The target was an RNA 2',3'-cyclic 3'-phosphodiesterase from Enteractinococcus. Its site comprised a helix, a neighbouring strand and the loop following that strand. All binding outcomes here were predicted from modelled complexes, and neither structures nor outcomes were measured.

Target sequence: MTRYFIGLMLPPPVQAHLTGLVNTIRAALPAQRPLKVSWNHPADLHCTLVFIGHSHDEHRLVISMTEVAAQLPATTLTLAGATHWLGRNSLAVPVKGADELGTAFIERMGQLSSDRWAGRRPFHGHVTIGRVRPRPRPAEDLFTQHIVEPVAWQATQVQLVRGTDASSGPRYRVVAHAPLAGPLNI

Starting nanobody, numbered sequentially along the chain: EVQLVESGGGVVQPGGSLRLSCAASGSEHSIVIGAWYRQAPGKQRELVALISEKGLTVSADSVKGRFTISRVNAKDTVYLQMNSLRPEDTALYYCYMILKERDNYPWYWGQGTLVTVSS

Modelled complex:
């Protein structure tokens, strides 16, 4: 099943930064575990701008993404704040600086999503670092409120990303890149 | 391997014109998008103009009305017509393309062509 999103894949230094955070969280967990924790592969770490889902028209996604990206400035992204729950069982870190991009991509490409609710919620920049099942009760939550040591980088392009059926290693493949209007530090 | 072949740069007086060309070498591909970026001395690279497969164009505010991007698909070529050139247009101009090659969307940057606008 081929599912797509438009997003900002994290560069290797930022991947390493989040791996350090994940290791800190893991070290704070008790040795006991009825919890199933699935940490994201570092190469899969990303900030989603718009979820597309299933699509039969990859070419249209590429063209539309490049047209939208060309009208948007490059921006500074910052990991900052604390780990928090997103949705049912996703552990996430806030990303500052992505709101203009996320809002624009949802508004201009949300209609291409197979998810009828795409674009119905305000954009909030984040990076999911793992999933925890079951989600612990508040009194037992050792996953959230870990402060992220701030790190910043430039978003100079966006990516069309496709999920794969990989059983180990990275699960995402970049299909296409689209530069932002600039300024580009390249 | 695909290469972008840029041409048309040079030295011109203010108010003059230049036409930049960027051709993708090889065959069995089509241009998904073509674009020109520029990098002035001491500055970062910025979009000048972009043209999509559908012919939609985007231009930087600083060049609207003076620069026109176009494409000729039969030649796999993108052009930038630059009119009413100003000293602040002096920069290294880079071609950028996303191509469709079978089921892949490779992207390429040119090496740059210098445009100098001076008296």
């Amino acid at each position: 099943m081929t599912r797509y999103f438009i997003g900002l894949m994290l560069p290797p230094p930022v991947q390493a930064h989040l791996t350090g955070l994940v290791n800190t969280i893991r070290a704070a967990l008790p040795a006991q575990r009825p919890l199933k924790v699935s940490w994201n592969h570092p190469a899969d770490l990303h900030c989603t701008l718009v979820f597309i889902g299933h699509s039969h028209d990859e070419h249209r996604l590429v063209i539309s993404m490049t047209e939208v990206a060309a009208q948007l400035p490059a921006t500074t992204l910052t990991l900052a704040g604390a780990t928090h729950w997103l949705g049912r069982n996703s552990l996430a870190v806030p990303v500052k600086g992505a709101d203009e991009l996320g809002t624009a991509f949802i508004e201009r490409m949300g209609q291409l999503s197979s998810d009828r609710w795409a674009g119905r919620r305000p954009f909030h920049g984040h990076v999911t670092i793992g999933r925890v099942r079951p989600r612990p009760r508040p009194a037992e939550d050792l996953f959230t409120q870990h402060i992220v040591e701030p790190v910043a980088w430039q978003a100079t392009q966006v990516q069309l990303v496709r999920g794969t059926d990989a059983s180990s290693g990275p699960r995402y493949r970049v299909v296409a890149h689209a530069p932002l209007a600039g300024p580009l530090n390249i | 391997e695909v290469q972008l072949v840029e041409s048309g740069g040079g030295v011109v007086q203010p108010g003059g014109s230049l036409r930049l060309s960027c051709a993708a070498s090889g065959s069995e591909h089509s241009i998904v998008i073509g674009a020109w970026y520029r990098q002035a001395p001491g500055k970062q690279r910025e979009l000048v103009a972009l043209i999509s497969e559908k012919g939609l164009t985007v231009s930087a505010d600083s060049v609207k009305g003076r620069f026109t991007i176009s494409r000729v698909n039969a030649k796999d070529t993108v052009y930038l017509q630059m009119n009413s050139l100003r000293p602040e247009d002096t920069a290294l101009y880079y071609c950028y393309m996303i191509l469709k090659e079978r089921d892949n969307y490779p992207w390429y940057w040119g090496q740059g062509t210098l445009v100098t606008v001076s008296s």

The binder's CDR1 and CDR2 faced the target helix (Glu58 to Ala70), its framework met the loop (Leu180 onward), and CDR3 spanned helix and strand (Arg173 to Pro179). Substitutions were always in the binder, each design being built on the parent, the best so far.

The first design put arginine in place of CDR2's Leu56, which lay against target Glu67, and glycines in place of CDR3's Arg102 and Asp103, which made little contact. Carrying these, the binder was predicted to bind better and became the parent. Arg56 formed a salt bridge with Glu67, plausibly a better partner for a carboxylate than leucine, though the glycines may have contributed.

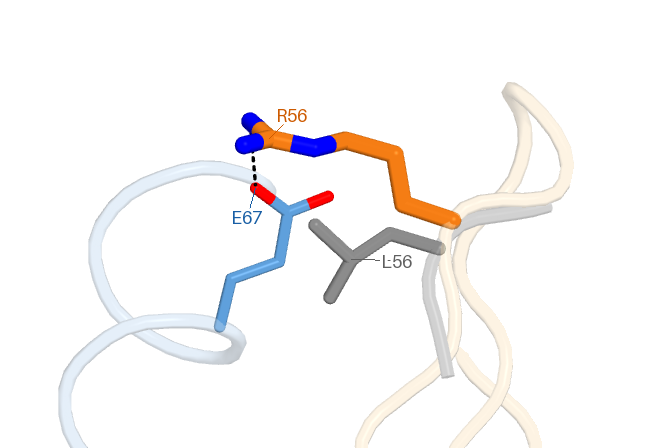
Arginine in place of Leu56 beside Glu67, with the old side chain gray, the new orange and target residues blue. Throughout, dashed lines are the polar contacts of just the one model drawn; the text goes by what most predictions agree on, which may be fewer bonds.

Next came lysine in place of Ile33, tyrosine in place of Arg56, phenylalanine in place of Tyr96 and valine in place of Tyr105. These had respectively touched target Thr66, Glu67, His177 with Pro179, and a patch comprising Glu58, His59, Val62 and Val175. The set was predicted to be severely detrimental. No reliable pose emerged; valine was perhaps too small to span the patch.

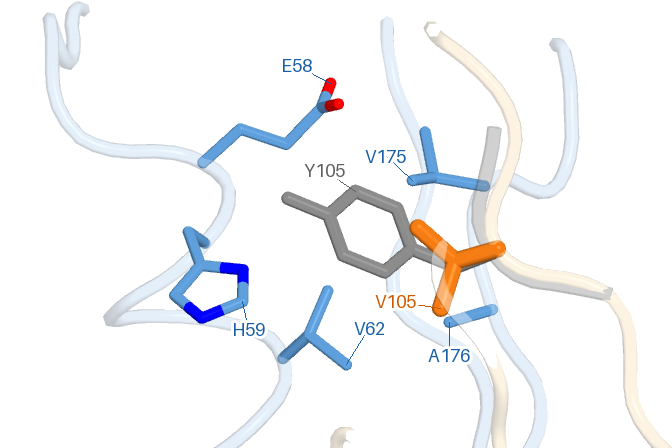
Valine in place of Tyr105, overlaid on the parent's pose near target His59 and Val175.

Another design had tyrosine in place of Glu53, arginine in place of Val58 and threonine in place of Asn104. Glu53 and Asn104 had hydrogen-bonded to target His59 and Arg173, while Val58 met Ala70 and Gln71. The modelled interaction was badly undermined. Arg58 paired with target Glu67 but approached the binder's own Arg108, and the pose shifted, possibly at a cost, since framework Tyr37 lost its contacts.

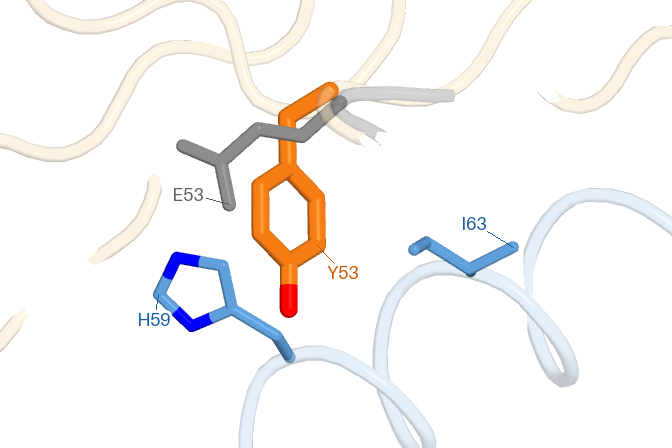
Tyrosine in place of Glu53 by target His59 and Ile63, with the parent overlaid on the new pose.

Asparagine in place of salt-bridging Arg56 and phenylalanine in place of strand-bound Tyr96 accompanied arginine in place of peripheral Gly103 and tryptophan in place of Tyr105 on its patch. This variant's predicted binding fell far below the parent's. Trp105 still covered the patch, but the salt bridge and the hydrogen bond to target His177 vanished, and Arg103 neared target Arg162, probably repelling it.

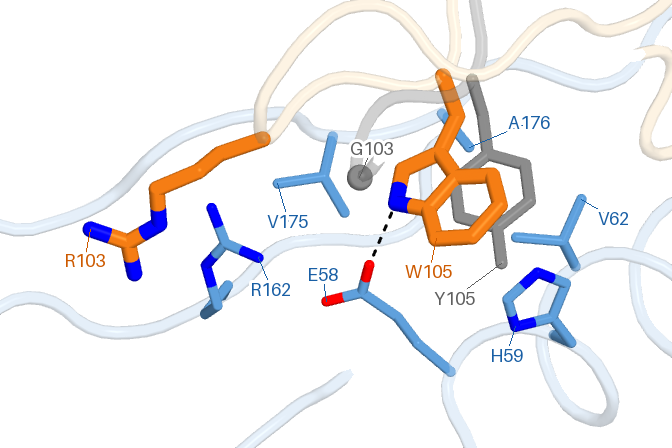
Tryptophan in place of Tyr105 and arginine in place of Gly103, near target His59, Val175 and Arg162.

Arginines in place of Ser52 and Tyr96 came with serine in place of Ile98 and aspartate in place of Tyr105. Ser52 had hydrogen-bonded to target Glu67, Ile98 had touched Thr66, and the tyrosines had met the strand. The binder was expected to bind far worse, and had no dependable pose. Aspartate plausibly suited neither the patch's valines nor its Glu58.

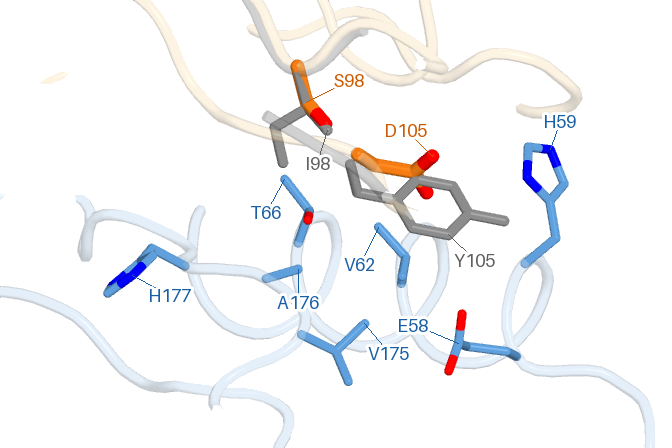
Aspartate in place of Tyr105 and serine in place of Ile98, overlaid on the parent's pose near target Glu58 and Thr66.

Aspartate in place of Ser52 and valine in place of Arg56 altered two partners of target Glu67, alongside glutamate in place of noncontacting Lys54 and glycine in place of strand-bound Tyr96. Together they were predicted to be detrimental. Asp52 reached target Ile63 but sat near Glu67, a likely repulsion, while Val56 and Gly96 had no lasting contacts and the framework's hold on the loop loosened.

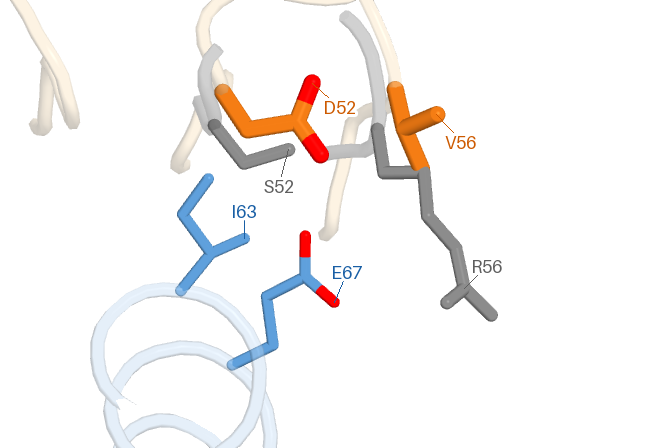
Aspartate in place of Ser52 and valine in place of Arg56, near target Ile63 and Glu67.

Aspartate in place of Ser52, Glu67's partner, recurred with tyrosines in place of Glu53 and Lys100, which respectively bonded to and grazed target His59, and asparagine in place of Trp107, which rested on His177. The modelled interaction was reinforced, making this the parent. In a shifted pose, both tyrosines packed against His59, and Tyr53 and Asp52 met Ile63 without the earlier charge conflict. Aromatic packing may have helped, but Asp52 and Tyr53 had each appeared in poorer designs, so context apparently mattered.

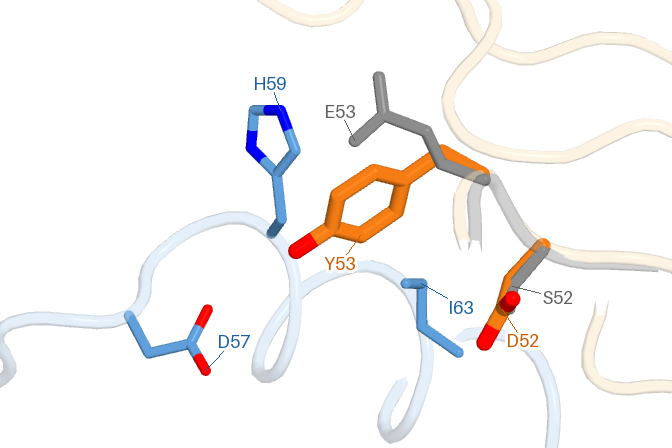
Tyrosine in place of Glu53 and aspartate in place of Ser52 near target His59 and Ile63, with the earlier binder overlaid on the new pose.

Then came lysine in place of Tyr96, threonine in place of Ile98, phenylalanine in place of Tyr100 and alanine in place of Asn104, whose partners had included target His177, Val62, His59 and Arg173, respectively. Predicted binding paralleled the parent's. Lys96 and Thr98 made little contact, but Phe100 kept His59, Ala104 met Val175, and new hydrogen bonds from Gly102 and Asn107 perhaps compensated.

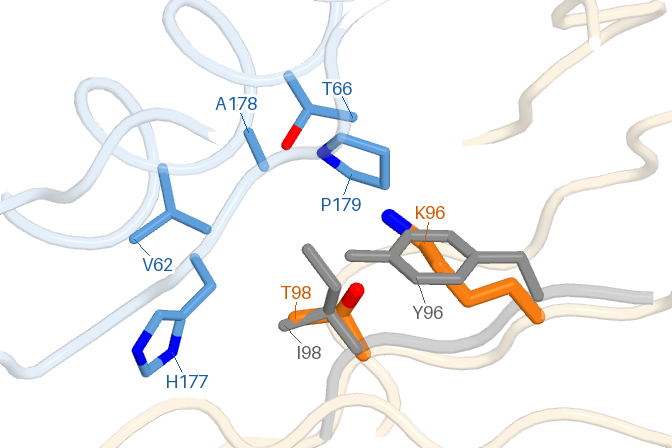
Lysine in place of Tyr96 and threonine in place of Ile98, near target Val62, His177 and Pro179.

Asparagine in place of Ser30 and isoleucine in place of Thr57, both noncontacting, joined arginine in place of Val58, which brushed target Glu67. Carrying them, the binder was predicted to bind like the parent. Arg58 made a salt bridge with Glu67, whose benefit may have been offset by shedding water.

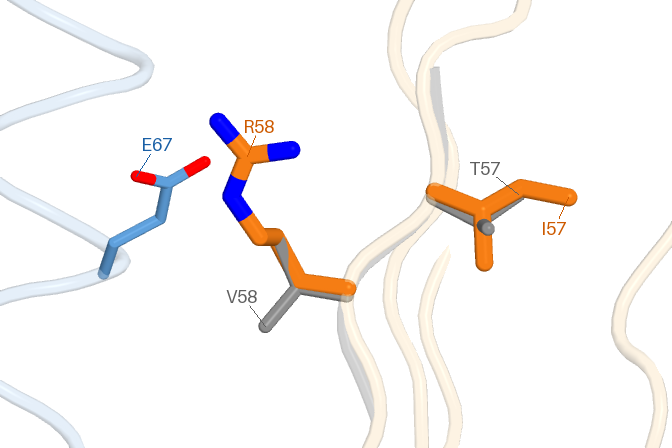
Arginine in place of Val58 and isoleucine in place of Thr57, near target Glu67.

The following design put lysine in place of Ile33, glutamines in place of Asp52 and Tyr105, and isoleucine in place of Val58. Ile33 and Asp52 had met target Ile63, Val58 had brushed Glu67, and Tyr105 had bridged helix and strand. These substitutions were predicted to be highly detrimental. No convincing pose remained, perhaps because polar groups replaced two well-packed side chains.

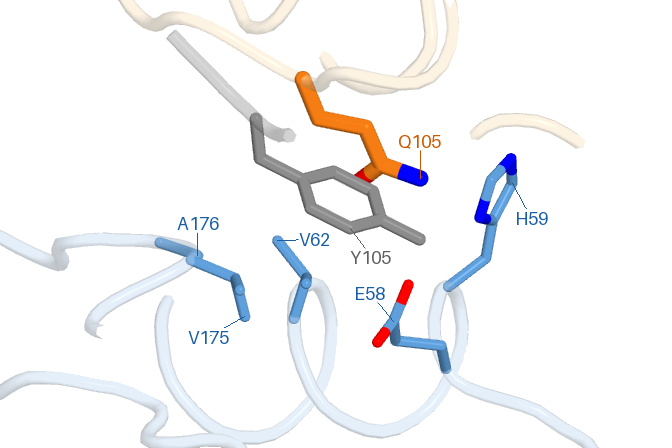
Glutamine in place of Tyr105, overlaid on the parent's pose near target Glu58, His59 and Val175.

Asparagine in place of Ser30 and aspartate in place of Gly34 changed noncontacting positions, alongside lysine in place of Val58, near target Glu67, and threonine in place of Asn104, bonded to Arg173. The computed interaction was essentially undisturbed. Lys58 paired with Glu67, again without evident gain, and Thr104 packed against target Val175, suggesting the Arg173 bond was replaceable.

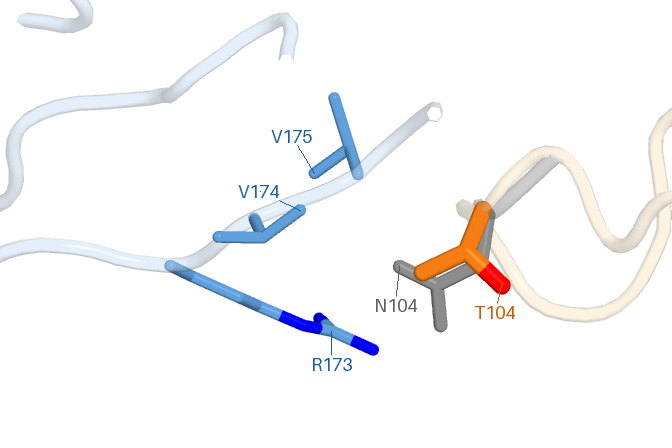
Threonine in place of Asn104, beside target Arg173, Val174 and Val175.

Another design used aspartate in place of Val32, tyrosine in place of Ile33, methionine in place of Ile98 and asparagine in place of patch-bound Tyr105. The first three had lined the target helix from His59 to Thr66. Its predicted binding badly underperformed the parent's. With no trustworthy pose, disrupted nonpolar packing was only a plausible explanation.

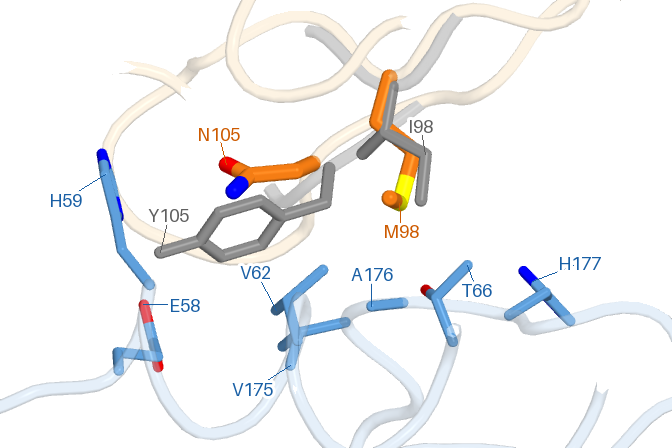
Asparagine in place of Tyr105 and methionine in place of Ile98, overlaid on the parent's pose near target His59 and Val62.

Tyrosines in place of Val32 and Gly102 came with glutamine in place of Asp52. Val32 had touched target His59 and Ile63, Asp52 had met Ile63, and Gly102 had skimmed Arg173. The binder was expected to bind much worse. Tyr32 hydrogen-bonded to His59 and Gln52 kept Ile63, but Tyr53 lost His59, possibly through crowding, and Gly103 lost its backbone bond to target Arg162.

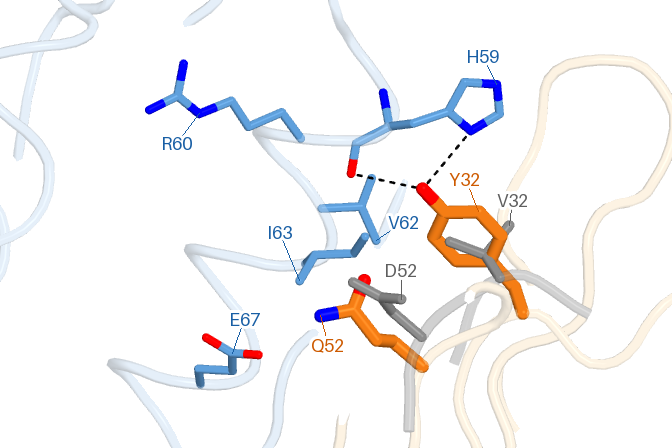
Tyrosine in place of Val32 and glutamine in place of Asp52, near target His59 and Ile63.

Aspartate in place of Arg56, now only grazing target Ile63 and Glu67, accompanied valine in place of Ile98 and threonine in place of Tyr100, which had rested on Val62 and His59. The set was predicted to be neutral. Asp56 made no lasting contact and the other two only faint ones, suggesting that none of these positions was essential in this pose.

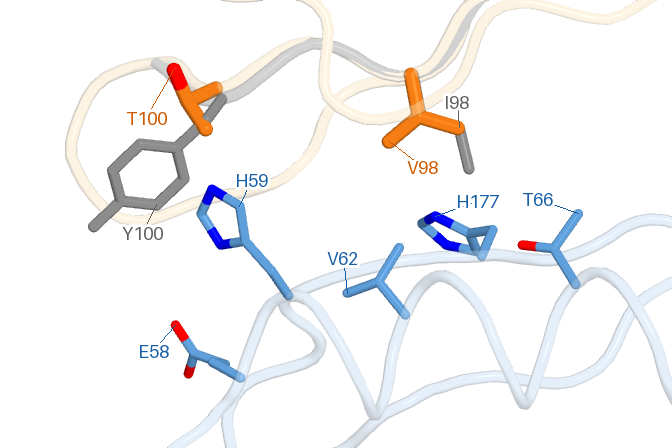
Valine in place of Ile98 and threonine in place of Tyr100, near target His59 and Val62.

Phenylalanines in place of Tyr96 and Tyr105, hydrogen-bonded to target His177 and the patch respectively, joined tyrosine in place of Gly103, bonded to Arg162, and methionine in place of Asn107, which skimmed His177. The predicted interaction was severely undermined, leaving no credible pose. Lost hydroxyls or bulk at position 103 could have been responsible.

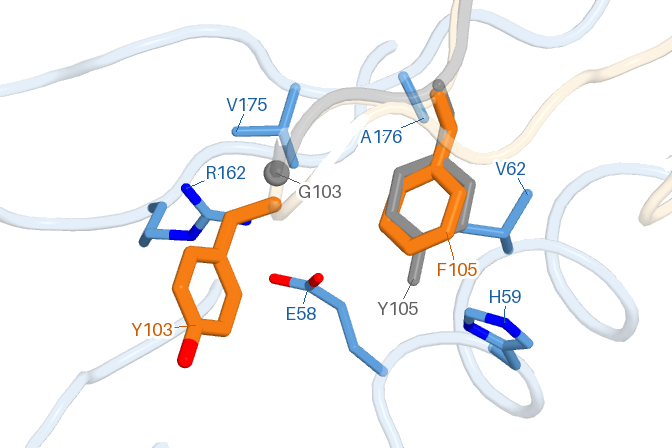
Phenylalanine in place of Tyr105 and tyrosine in place of Gly103, overlaid on the parent's pose near target Glu58, His59 and Arg162.

The best design was the seventh, carrying Asp52, Tyr53, Arg56, Tyr100, Gly102, Gly103 and Asn107. It had a confidently modelled interface and was predicted to bind better than the starting nanobody.

Final sequence: EVQLVESGGGVVQPGGSLRLSCAASGSEHSIVIGAWYRQAPGKQRELVALIDYKGRTVSADSVKGRFTISRVNAKDTVYLQMNSLRPEDTALYYCYMILYEGGNYPNYWGQGTLVTVSS

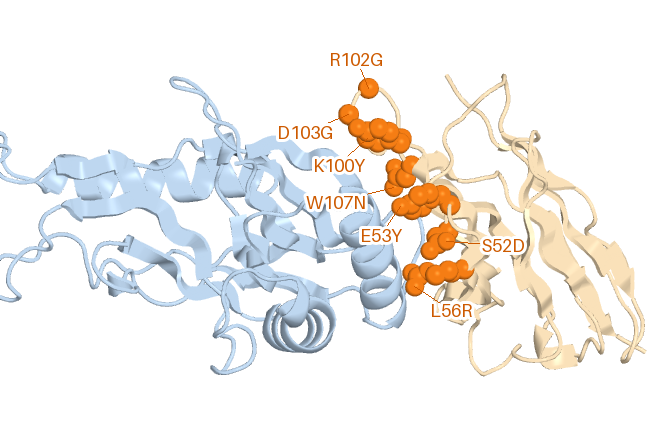
The final complex, with target pale blue, binder pale orange and side chains differing from the start as orange spheres.

The predictions favored tyrosine at binder position 105, packing and hydrogen-bonding between the target's helix and strand. Every design replacing it fared far worse, though always with other substitutions. They also favored compact nonpolar residues at 32 and 33 against the helix, Asp52 and Tyr53 together over target Ile63, glycines at 102 and 103, and framework Tyr37, Arg45, Leu47 and Trp109 around target Ala70 and Pro179 to Leu184. In the final pose, binder positions 56, 58, 96, 98, 100 and 104 tolerated change, and added salt bridges to target Glu67 brought no evident gain. The features to avoid appeared to be bulk or charge at 32, 33 and 103, and like charges close to target Glu67 or Arg162.